Mutating a Minibinder Against an ElaB/YqjD/DUF883 Family Protein

The binder covered a largely helical surface of its target, including a stretch rich in aromatic and basic side chains and a hydrophobic stretch near the C-terminus. The target was a membrane-anchored ribosome-binding protein of the ElaB/YqjD/DUF883 family, which inhibits growth in stationary phase. The binder was a 69-residue minibinder with two helices. All structures and changes in binding described here were predicted, not measured.

Target sequence: MPQWGNQDYKSAVFEQLSKGSGGGGGGSGNDDDEDRFEHFDNFSTRAPRGDVEAGVGETFHPERLSSEQAAPQFRAAAEKMQPSERAEIVQDLMSELQQRGLAPSWLQKMLGLGSGDPNQASPDDVAKLAEYSRQNHPEVFKRVVADKPFFVRWLSKPLVAALVGVIAGKLLNRSYDR

Starting binder: SEDEDLSDDELRERIIIYRYAYILANNFLQDLIAAGNEEYAEMIRGARRLLRALARELIRMIREWRRRQ

Each mutant was made from the running best, initially the starting binder, and compared with it.

Mutant 1. With Y18R and L24G, predicted binding suffered greatly. In the binder's first helix, Y18 had packed against target L171 and hydrogen-bonded to its backbone and to S175, while L24 had nestled among target H39, F40, F43 and V164. The mutant had no reliable pose. Glycine removes the hydrophobic side chain and favors helices poorly, and arginine cannot reproduce a flat ring, so either mutation could have been responsible.

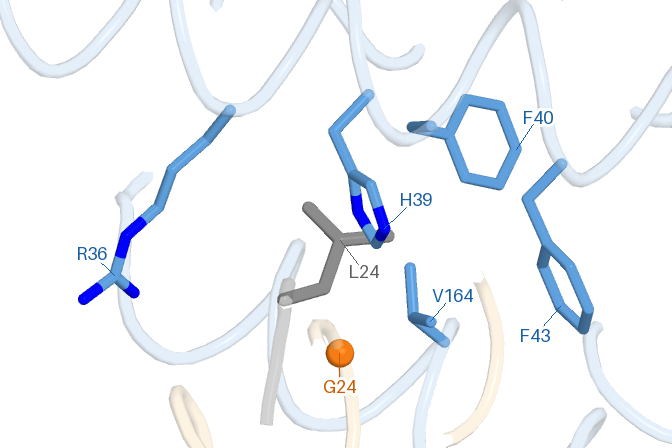
L24G is shown with target R36, H39, F40, F43 and V164, with the old side chain gray, the new one orange and target residues blue. Each close-up shows one of several predicted models, with close polar atoms joined by dashes; some don't hold up in repeat predictions, and the text doesn't count them.

Mutant 2. Once E39T and R49K were made in the second helix, the binder was expected to grip about as tightly as the running best. E39 had only grazed target Q16 and K19, whereas R49 had packed on target W4 and formed a salt bridge with D8. The pose shifted and neither replacement kept a steady contact, suggesting that these interactions were dispensable. The pair was not kept.

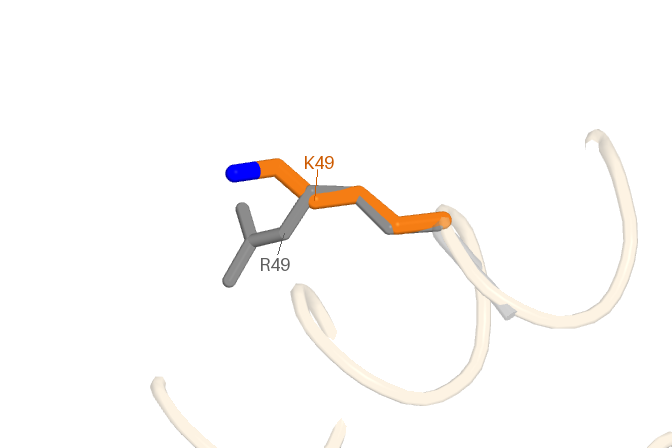
R49K is shown with the old binder laid onto the new pose and no target residue near enough to draw.

Mutant 3. For I16M and I23R, predicted affinity was much worse. I16 had packed against target R46, which methionine scarcely reached. R23 still lay against target H39, as isoleucine had, but the pose shifted and binder Y20, N27 and F28 lost contacts with target H39, R36 and Y9, respectively. Two long, flexible side chains may have supported this face less well than compact isoleucines.

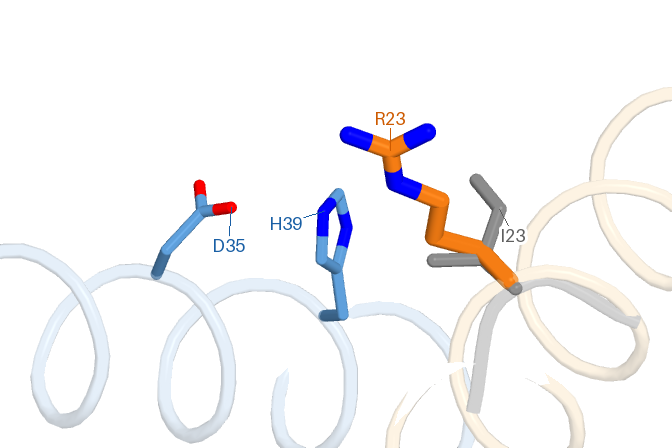
I23R is shown with target D35 and H39.

Mutant 4. In the presence of Y20T and I23V, modelled binding appeared greatly diminished. Y20 had spread across target H39, N42, F43 and R46, and I23 had also packed on H39. Both replacements were smaller and probably left this patch poorly covered, although no dependable pose emerged to confirm it.

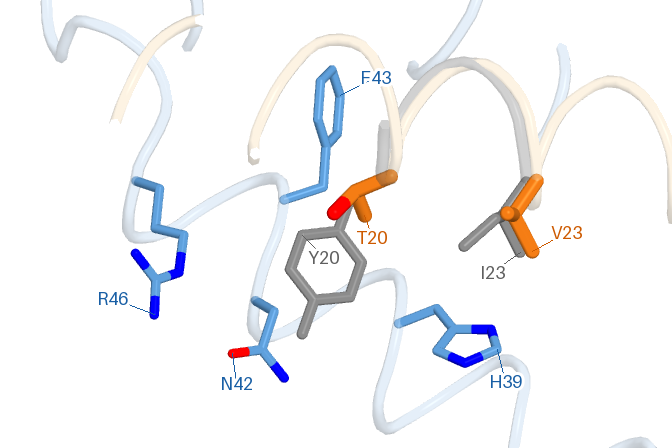
Y20T and I23V are shown with target H39, N42, F43 and R46, the mutant laid onto the earlier design's pose.

Mutant 5. Following F28Y and L50I, predicted binding was enhanced. F28, in the first helix, had packed on target Y9, P158 and A161; in the shifted pose, Y28 met target R36, K157, V160, A161 and V164. Tyrosine plausibly suited this mixed pocket, offering a ring to the hydrophobic residues and a polar tip near the charged ones. In the second helix, position 50 left target W4 and lightly touched G165, A168 and L172. Binder I17, D31 and L32 gained contacts with target L171, K157 and P158, respectively, while binder M43 left target A12, V13 and Q16. Neither mutation could be credited alone, and both entered the running best.

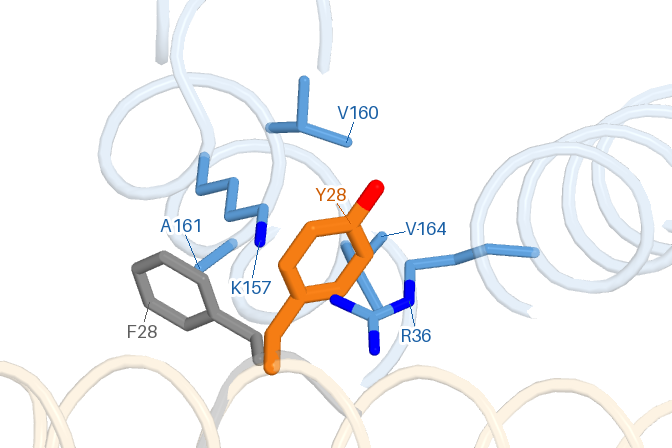
F28Y is shown with target R36, K157, V160, A161 and V164, the old binder laid onto the new pose.

Mutant 6. With R19E and Y28F, predicted binding suffered. R19 had only brushed target F14 and S21, whereas glutamate hydrogen-bonded to target Y9 and S11 and packed on V13. The pose shifted, however, and F28 retained only target A161 from the tyrosine's pocket. This was consistent with a role for the hydroxyl, though the charge reversal at binder position 19 might also have been costly.

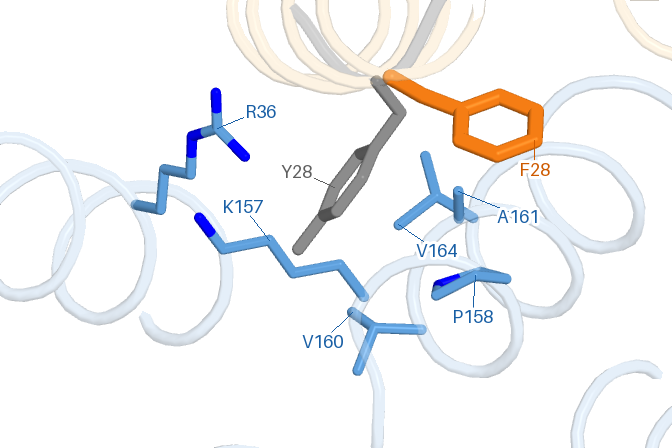
Y28F is shown with target R36, K157, P158, V160, A161 and V164.

Mutant 7. Once Y20E and M43R were made, the binder was expected to grip far more loosely than the running best. E20 hydrogen-bonded to target H39 and still packed on H39, N42 and F43, but lost R46 despite its complementary charge. Binder M43 had rested on target P158, A161 and A162; arginine merely skimmed P158 and L159. Both mutations put charge where uncharged side chains had packed, a likely cause of the loss.

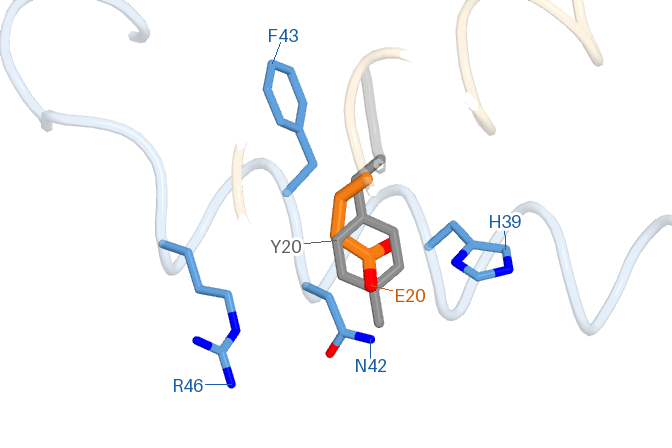
Y20E is shown with target H39, N42, F43 and R46.

Mutant 8. For S7T, predicted affinity was maintained. Neither side chain at this binder loop position touched the target steadily, so the extra methyl group presumably had little to act on. Serine was retained.

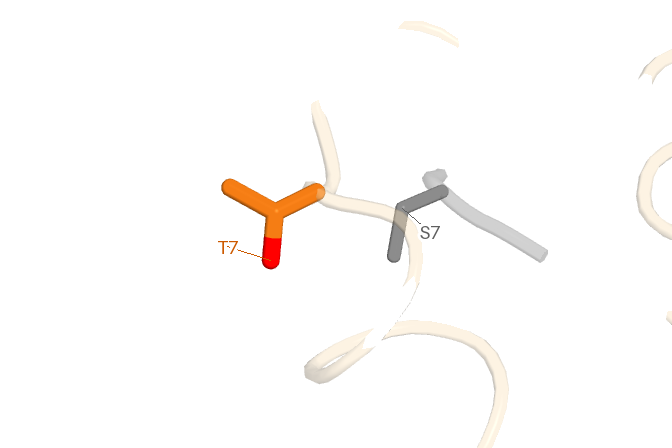
S7T is shown with no target residue close enough to draw.

Mutant 9. In the presence of Y20S, modelled binding appeared sharply diminished. Of the tyrosine's partners, serine kept only target F43. Binder I17 also lost target F43 and A47, and a new contact between binder I59 and target V13 did not compensate. This single mutation suggested that the ring both covered the patch and supported neighboring packing.

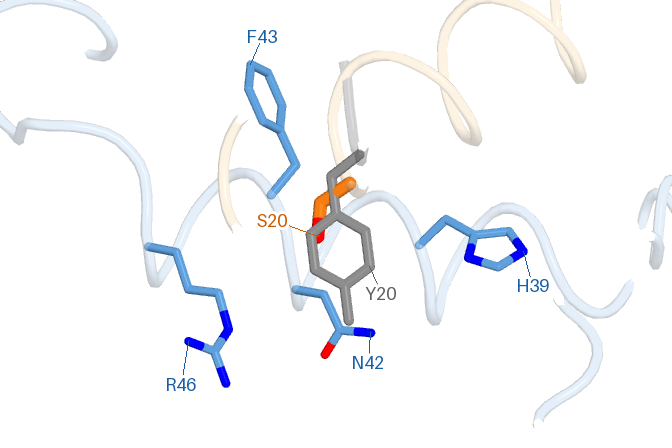
Y20S is shown with target H39, N42, F43 and R46.

Mutant 10. Following R19A, predicted binding was enhanced. Arginine's marginal contacts with target F14 and S21 gave way to an equally light touch on target L17, and the pose shifted. These contacts did not explain the gain, though a small, helix-favoring residue may have let the binder settle better. The mutation joined the running best.

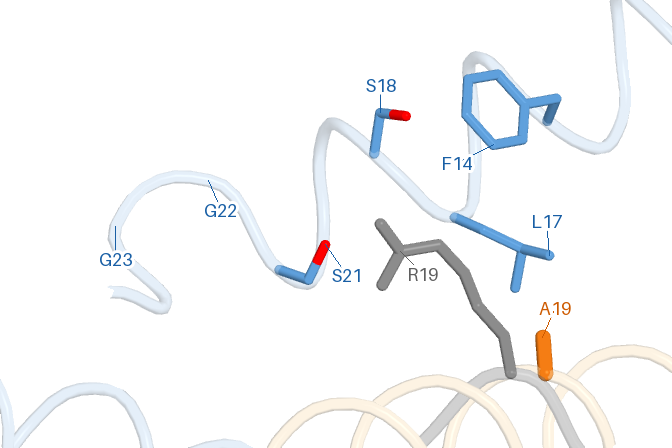
R19A is shown with target F14, L17, S18, S21, G22 and G23.

Mutant 11. With L54I and W65Y, both in the second helix, predicted binding suffered. Position 54 packed on target L172 before and after, and position 65 had no steady partner in either form. Binder A19 gained target V13, while binder M43 lost target A161. Isoleucine's branching near the backbone may have disturbed the helix, but the contacts gave no clear explanation.

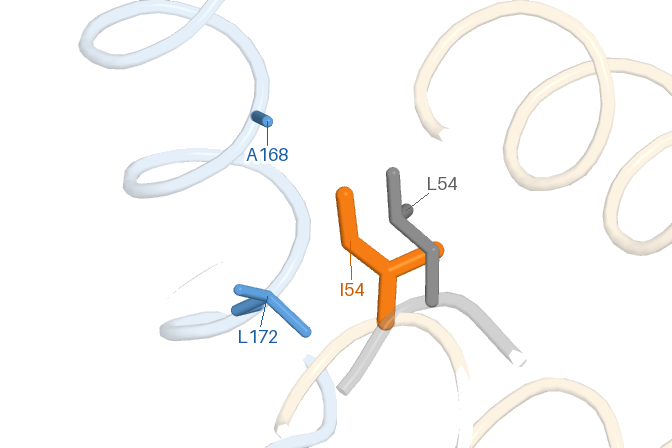
L54I is shown with target A168 and L172.

Mutant 12. Once A47H was made, the binder was expected to grip more tightly than the running best. Alanine, in the second helix, no longer had a steady partner; histidine packed against target A161 and hydrogen-bonded to its backbone. As the pose shifted, binder L32 also gained target A161, while binder M43 lost target P158. Small target residues leave backbone accessible, which probably suited a longer side chain able to hydrogen-bond. This mutant became the running best.

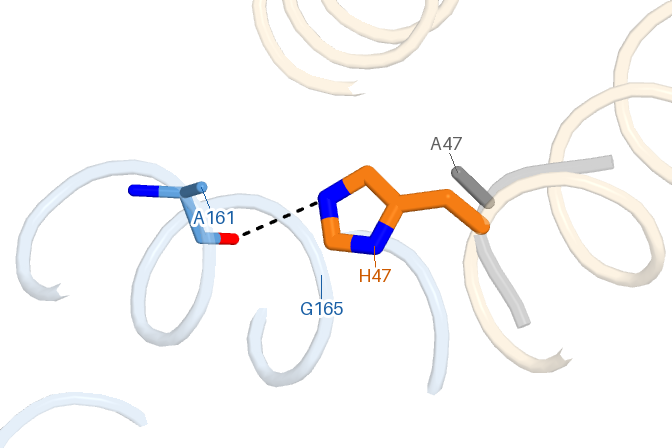
A47H is shown with target A161 and G165.

Mutant 13. For N26D, predicted affinity was maintained. Neither residue at this first-helix position engaged the target steadily, so the added charge apparently mattered little. Elsewhere, binder I50 gained target L172 and binder L24 lost target V164. The mutation was not kept.

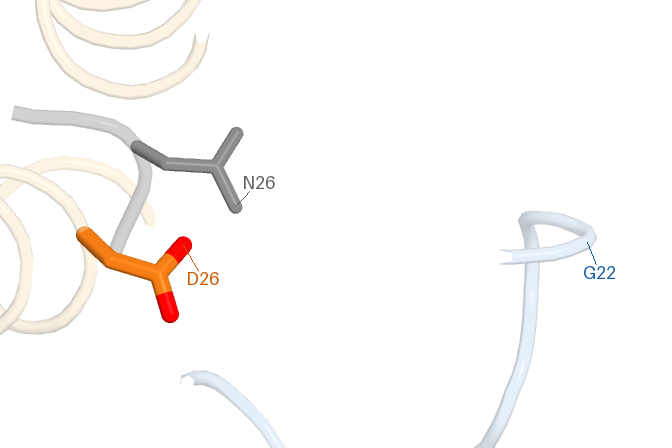
N26D is shown with target G22.

Mutant 14. In the presence of W65F, modelled binding appeared unaffected. W65 now packed on target K10, a contact that phenylalanine lost as the pose shifted and binder A19 gained target L17. The tryptophan's contact therefore seemed inessential, although W65 stayed in the running best.

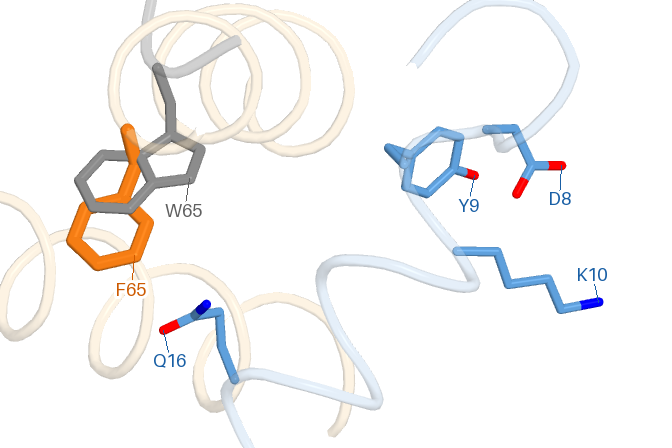
W65F is shown with target D8, Y9, K10 and Q16.

Mutant 15. Following Y20T alone, predicted binding was reduced. Threonine still packed on target H39, N42 and F43 but did not reach R46. Serine and glutamate had also lost that contact, supporting the inference that this patch needed the breadth of a ring.

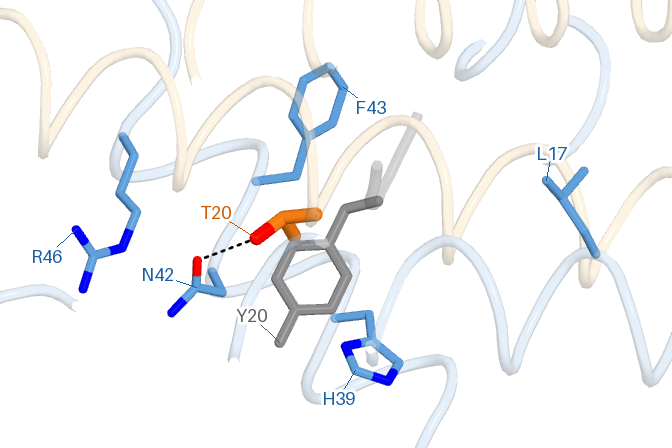
Y20T is shown with target L17, H39, N42, F43 and R46.

The overall best was mutant 12, which carried R19A, F28Y, A47H and L50I. It had a confidently modelled interface and was predicted to bind far better than the starting binder.

Final binder: SEDEDLSDDELRERIIIYAYAYILANNYLQDLIAAGNEEYAEMIRGHRRILRALARELIRMIREWRRRQ

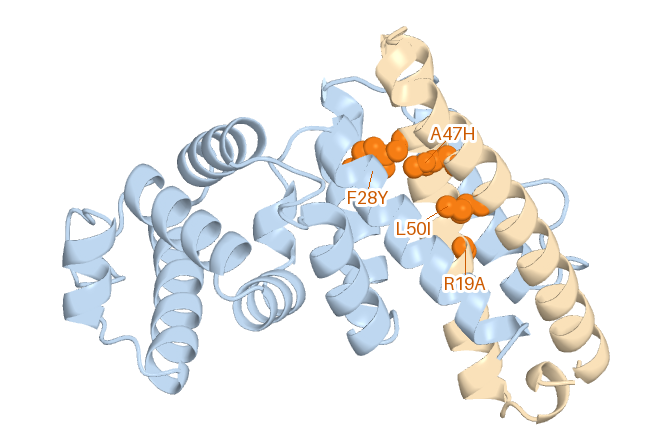
The whole final complex is shown with the target pale blue, the binder pale orange and the side chains that differ from the start as orange spheres.

The predictions favored a first helix that covered target H39, F40, N42, F43 and R46, with a broad aromatic side chain at binder position 20 and hydrophobic ones at 16, 17, 23 and 24. Around this core, binder E13 and D31 paired with target R46 and R36, and binder Y18 engaged target L171 and S175. Of these binder positions, only 20 was tested alone.

Along the target's C-terminal helical surface, the predictions favored histidine at binder position 47 to reach the A161 backbone and, in combination, tyrosine at 28 and isoleucine at 50. Binder L32, M43 and L54 supplied further nonpolar packing. Alanine was preferred to arginine at binder position 19, while 7, 26, 39, 49 and 65 tolerated the modest substitutions seen in the neutral mutants. The changes to avoid, by these predictions, were shrinking binder Y20 and, on the weaker evidence of paired mutations, stripping the side chain from 24 or placing charge at packed positions 18, 20, 23 and 43.